# An antibody Fv against a TraR/DksA family regulator

A tryptophan sits in a loop between the end of a helix and a group of cysteines. It marks the site on our target, a TraR/DksA family transcriptional regulator from Actinomycetes. Every structure and outcome here is a computed prediction, and none comes from an assay.

Target: MDAHLSLVRLRELREAAVDQLAALDAEFHALQAAAADSNVDDEHDPEGTTIAFERAQLDASRQRAKAQVAEAERARRDVHEGRYGWCEYCGEEISADRLEALPLTRRCIDCVGR

Starting Fv: VH: QVQLKESGPGLVAPSQSLSITCTVSGFPLEVSGINWVRQPPGKGLEWLGMIKKDGEKSYNSALKSRLSISKDNSKSQVFLKMNSLHTDDTARYYCARSMLRAIAYWGQGTTLTVSS VL: DIQMTQSPASLSASVGETVTITCRASGNIDKNLAWYQQKQGKSPQLLVYYASTLADGVPSRFSGSGSGTQYSLKINSLQPEDFGSYYCQHKSDNRFTFGGGTKLEIK

The prefixes H: and L: mark the binder's heavy and light chains, each numbered sequentially. Unprefixed residues belong to the target. Each variant is made from, and compared with, the best design so far, called the working design.

## Around Glu92 and Trp86

H:Gly33, in CDR-H1, only grazes Glu92. How does H:Gly33Ala affect recognition of the target? Predicted recognition improves, and the mutation joins the working design. The backbone now hydrogen-bonds to Glu92, perhaps helped by alanine's lower flexibility.

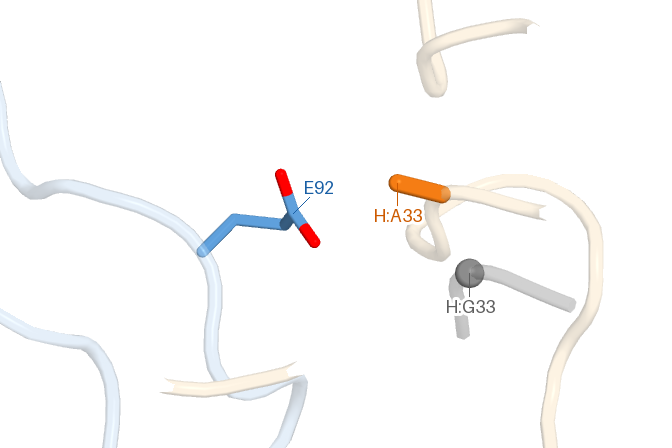
H:Gly33Ala beside Glu92, with the old side chain gray, the new one orange and target residues blue. These views use one predicted model apiece and draw its polar contacts as dashes; a bond that most other predictions lack is treated as absent in the text.

H:Arg101, in CDR-H3, rests against Trp86. Does H:Arg101Asp give the target a stronger partner? No, a far weaker one is predicted, with no reliable placement on the target. Arginine's long, cationic side chain suits an aromatic ring, and short, negative aspartate probably cannot replace it.

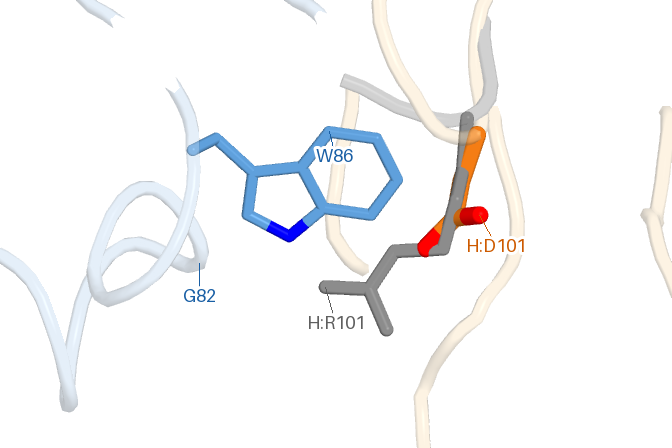
H:Arg101Asp, laid onto the earlier design's pose, with Gly82 and Trp86.

## The helix end and the cysteine-rich loop

L:Tyr50, in CDR-L2, lies against His80, Glu81 and Gly82. Would L:Tyr50Arg outcompete the working design? It is expected to lose by a wide margin, and no convincing complex emerges. The helix end seems to need a flat ring more than a positive charge near Glu81.

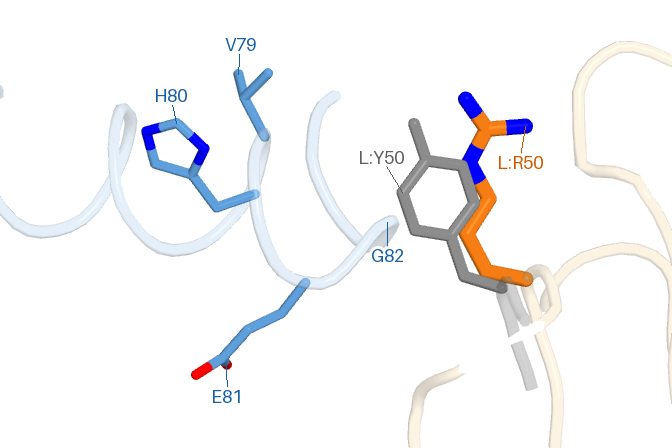
L:Tyr50Arg with Val79, His80, Glu81 and Gly82.

H:Lys53, in CDR-H2, forms a salt bridge with Asp110, while framework residue L:Tyr49 packs against and hydrogen-bonds to Arg83. Is H:Lys53Met/L:Tyr49Val deleterious? Yes, severely so in the prediction, and the binding pose becomes uncertain. Methionine has no charge and valine no ring, so either loss could be responsible.

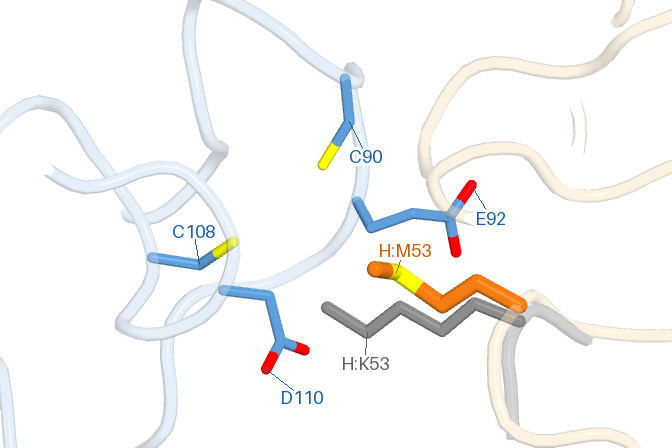
H:Lys53Met, laid onto the earlier design's pose, with Cys90, Glu92, Cys108 and Asp110.

H:Val31, in CDR-H1, nestles against Cys90 and Cys111. L:Thr53, in CDR-L2, packs against Glu81 and hydrogen-bonds to its backbone. What does H:Val31Ile/L:Thr53Asn do to recognition? Modelled recognition suffers. Isoleucine trades Cys111 for Tyr89 and Arg114, and asparagine keeps the bond but loses the packing. H:Arg101 gains a bond to the Gly82 backbone, while L:Tyr49 leaves Arg83 and L:Tyr50 leaves His80. Either larger side chain may disturb the fit.

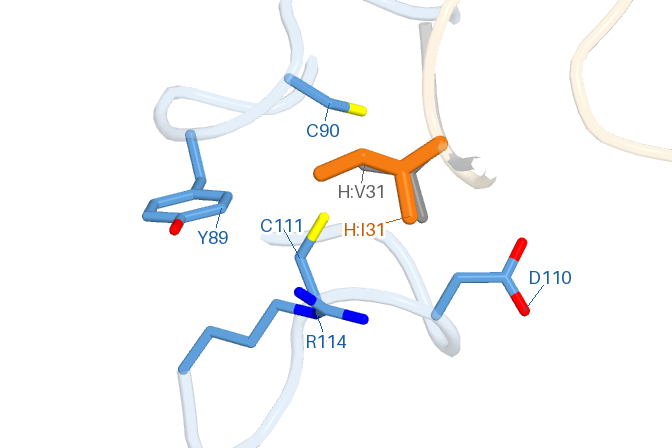
H:Val31Ile with Tyr89, Cys90, Cys111 and Arg114.

H:Lys53 still pairs with Asp110, and L:Thr53 with Glu81. Does H:Lys53Thr/L:Thr53Tyr make a stronger partner? No, the computed partner is much weaker and has no dependable pose. Threonine cannot form the salt bridge, and tyrosine may crowd Glu81, but their effects cannot be separated.

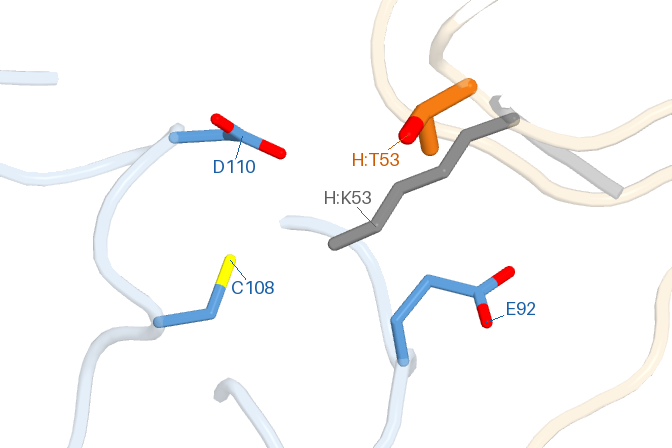
H:Lys53Thr with Glu92, Cys108 and Asp110.

Would H:Val31Ser, replacing the valine against Cys90 and Cys111, outcompete the working design? It is predicted to lose. Serine merely brushes those cysteines, Glu92 and Arg114, which suggests that this spot needs more nonpolar bulk.

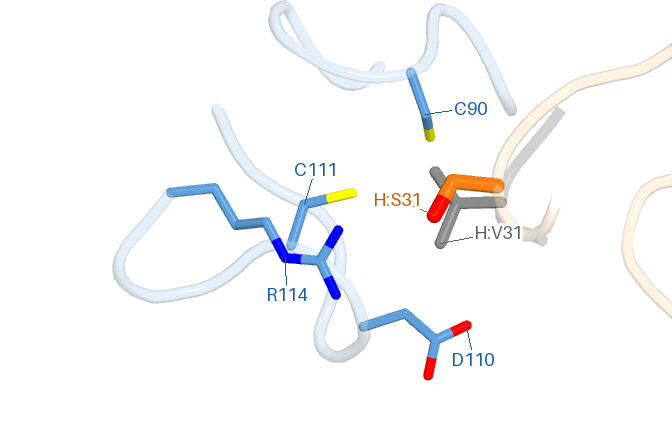
H:Val31Ser with Cys90, Asp110, Cys111 and Arg114.

Is L:Thr53Ile, at the threonine that packs against and bonds to Glu81, deleterious? Yes, predicted binding weakens. Isoleucine keeps the packing but lacks a hydroxyl, and the lost hydrogen bond is a likely cost. Again L:Tyr49 leaves Arg83, L:Tyr50 leaves His80, and H:Arg101 bonds to Gly82.

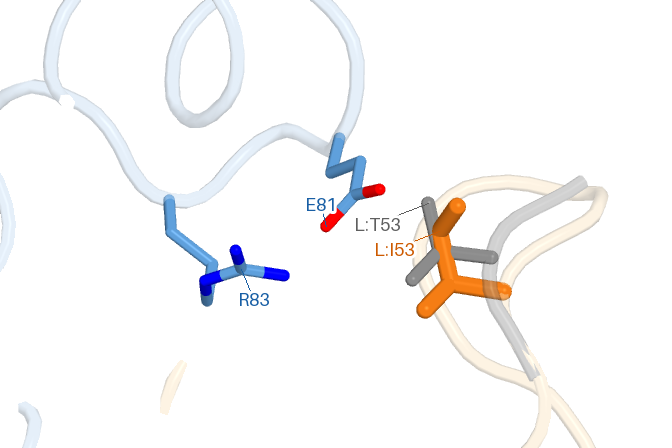
L:Thr53Ile with Glu81 and Arg83.

L:Tyr49 meets Arg83 through both packing and a hydrogen bond. How does L:Tyr49Phe affect recognition? Computed recognition looks essentially the same, so tyrosine stays. Phenylalanine only skims Glu81 and Arg83, and H:Leu100 also loses its packing against Arg83. These contacts appear dispensable, so the loss of the L:Tyr49 bond probably does not explain the earlier declines.

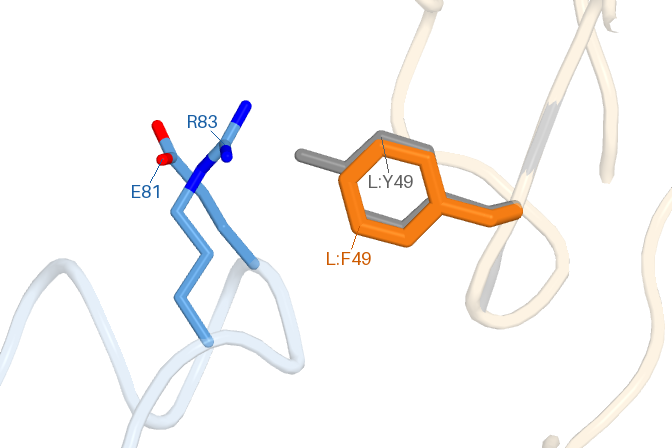
L:Tyr49Phe with Glu81 and Arg83.

## From Glu81 along the loop to Arg114

H:Leu100, in CDR-H3, packs against Arg83 and Trp86 and shares a backbone hydrogen bond with Gly91. Does H:Leu100Ile offer a stronger partner? No, an equivalent one is predicted, and leucine is kept. Isoleucine preserves these contacts, and H:Arg101 now packs against and bonds to Gly82. Either branching pattern apparently fits.

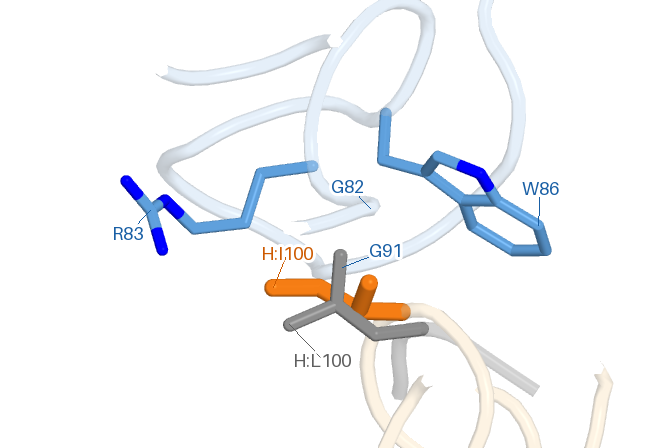
H:Leu100Ile with Gly82, Arg83, Trp86 and Gly91.

H:Ser32, in CDR-H1, makes only glancing contact with Glu92. Would H:Ser32Lys outcompete the working design? It is expected to lose badly. Lysine settles against Cys90 rather than pairing with Glu92. Although H:Arg101 bonds to Gly82, H:Pro28 loses Tyr89, H:Glu30 loses Arg114 and H:Val31 loses Cys90. The long side chain probably pushes CDR-H1 out of place.

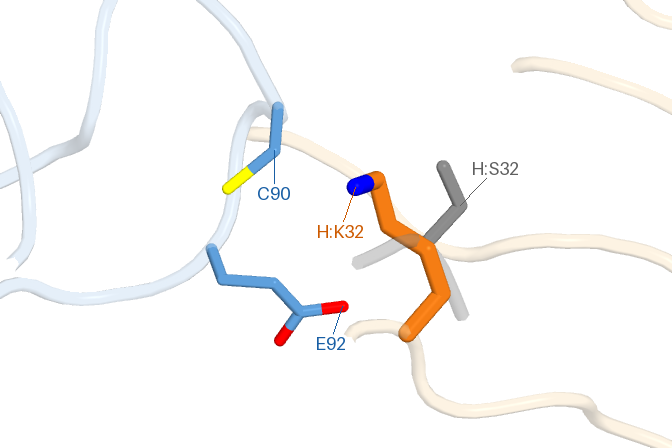
H:Ser32Lys with Cys90 and Glu92.

H:Glu30, in CDR-H1, forms a salt bridge with Arg114, and H:Met99, in CDR-H3, covers Gly91. Is H:Glu30Gln/H:Met99Gln deleterious? Yes, according to the prediction. H:Gln30 scarcely reaches Arg114, while H:Gln99 packs against both Cys90 and Gly91. The missing salt bridge is a plausible cause, though neither mutation is tested alone.

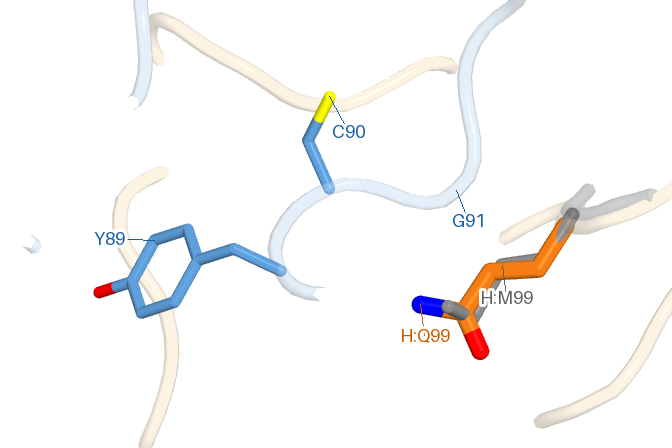
H:Met99Gln with Tyr89, Cys90 and Gly91.

How does L:Thr53Glu, at the threonine bonded to the Glu81 backbone, affect recognition? Predicted recognition suffers greatly. Glutamate still packs against Glu81, but the hydrogen bond is gone and L:Tyr49 no longer packs against Arg83. Repulsion between the two nearby negative charges likely explains why this costs more than isoleucine.

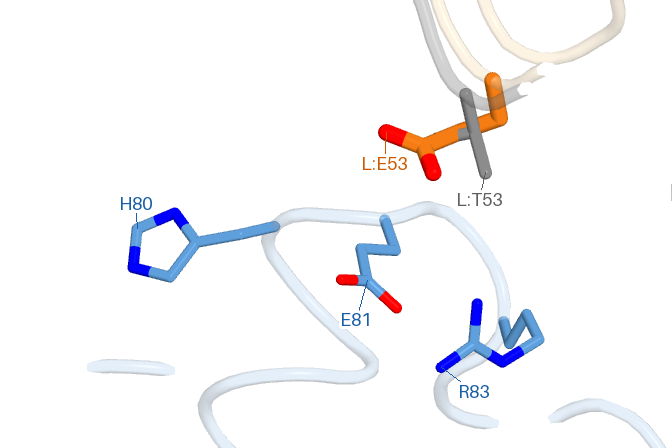
L:Thr53Glu with His80, Glu81 and Arg83.

H:Ala33 bonds to Glu92 through its backbone, and H:Met99 lies over Gly91. Does H:Ala33Gly/H:Met99Tyr give a stronger partner? No, the modelled partner is equivalent, and the working design stands. Glycine keeps the Glu92 bond, so that bond does not require alanine. Tyrosine packs against Cys90 and Gly91 and bonds to the Glu88 backbone, while H:Arg101 adds packing and a bond at Gly82. These gains may offset the loss of alanine.

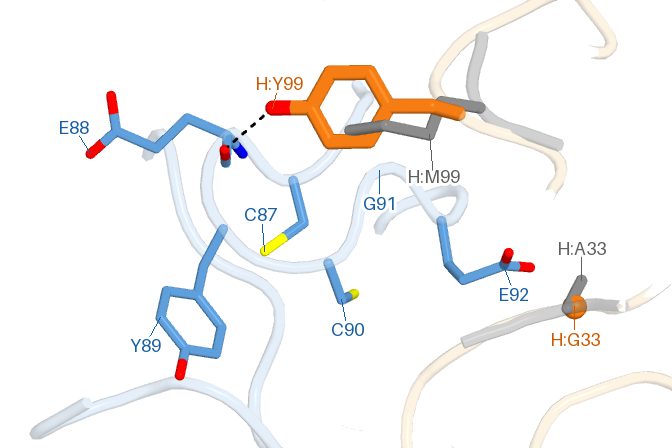
H:Ala33Gly/H:Met99Tyr with Glu88, Cys90, Gly91 and Glu92.

H:Gly55, in CDR-H2, has no lasting target contact, whereas H:Leu100 meets Arg83, Trp86 and the Gly91 backbone. Would H:Gly55Asp/H:Leu100Phe outcompete the working design? Yes, it is predicted to, and both mutations are carried forward. Phenylalanine keeps leucine's contacts and adds packing against Gly91, and H:Arg101 bonds to Gly82. The broader ring may fill the space better. Aspartate makes no lasting contact either, but an indirect contribution remains possible.

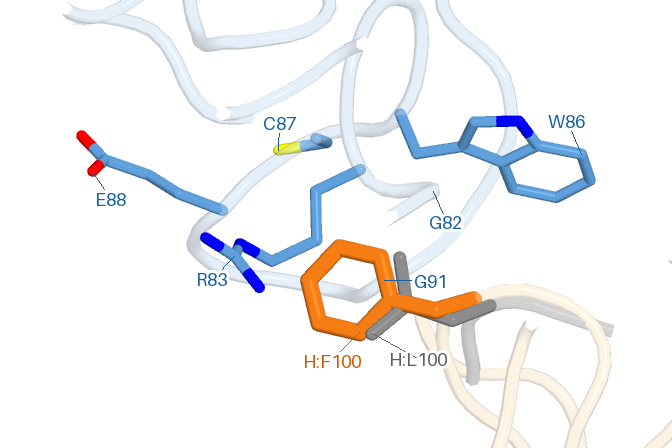
H:Leu100Phe with Gly82, Arg83, Trp86 and Gly91.

H:Val31 sits against Cys90 and Cys111, and H:Phe100 against Arg83, Trp86 and Gly91. Is H:Val31Ile/H:Phe100Pro deleterious? Yes, predicted binding falls sharply. Isoleucine trades Cys90 for Tyr89. Proline loses Arg83 and the backbone bond to Gly91, and H:Met99 also leaves Gly91. H:Lys53 gains packing and a salt bridge at Glu92, and H:Arg101 packs against Gly82, without compensating. Proline's rigid backbone, which lacks an amide hydrogen, is a likely cause, though isoleucine may contribute.

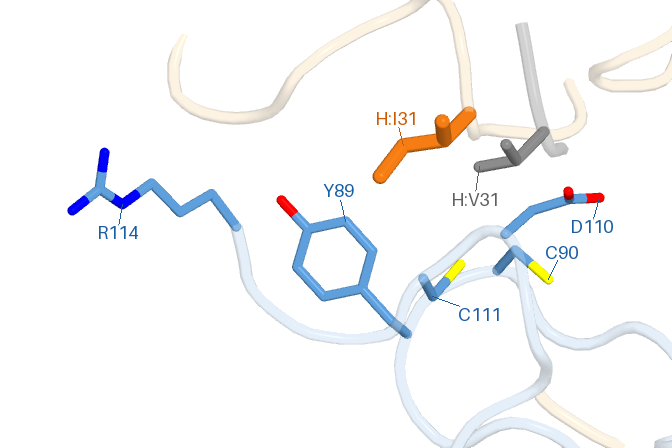
H:Val31Ile with Tyr89, Cys90, Cys111 and Arg114.

## The whole interface

The best design carries H:Gly33Ala/H:Gly55Asp/H:Leu100Phe. It is predicted to bind better than the starting Fv, with moderate confidence in the modelled interface.

Final Fv: VH: QVQLKESGPGLVAPSQSLSITCTVSGFPLEVSAINWVRQPPGKGLEWLGMIKKDDEKSYNSALKSRLSISKDNSKSQVFLKMNSLHTDDTARYYCARSMFRAIAYWGQGTTLTVSS VL: DIQMTQSPASLSASVGETVTITCRASGNIDKNLAWYQQKQGKSPQLLVYYASTLADGVPSRFSGSGSGTQYSLKINSLQPEDFGSYYCQHKSDNRFTFGGGTKLEIK

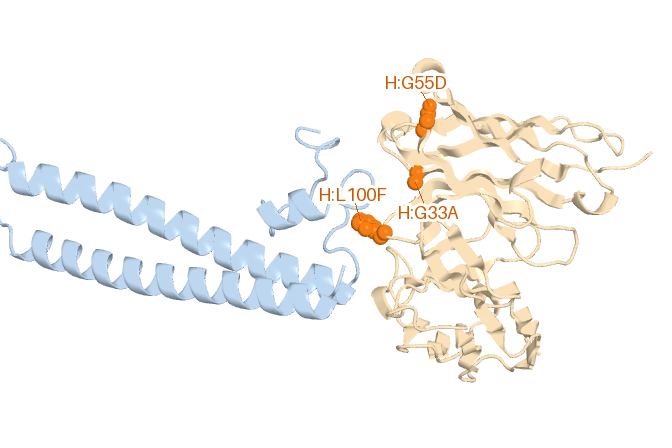
The final complex, with the target pale blue, the binder pale orange and side chains that differ from the start as orange spheres.

At the centre, the predictions favor H:Arg101 against Trp86 and a sizeable hydrophobic residue at H:100 that keeps its backbone bond to Gly91. Phenylalanine does best there, though only seen improving alongside H:Asp55. Along the cysteine-rich loop they favor compact side chains: H:Val31, H:Ser32 and H:Ala33.

At the helix end, they favor the ring of L:Tyr50 and the small hydroxyl-bearing L:Thr53, while L:49 accepts tyrosine or phenylalanine. The salt bridges from H:Glu30 to Arg114 and H:Lys53 to Asp110 look worth keeping, although that evidence comes from paired mutations.

The predictions argue against negative charge facing Trp86 or Glu81, arginine at L:50, a long side chain at H:32 and, less certainly, proline at H:100.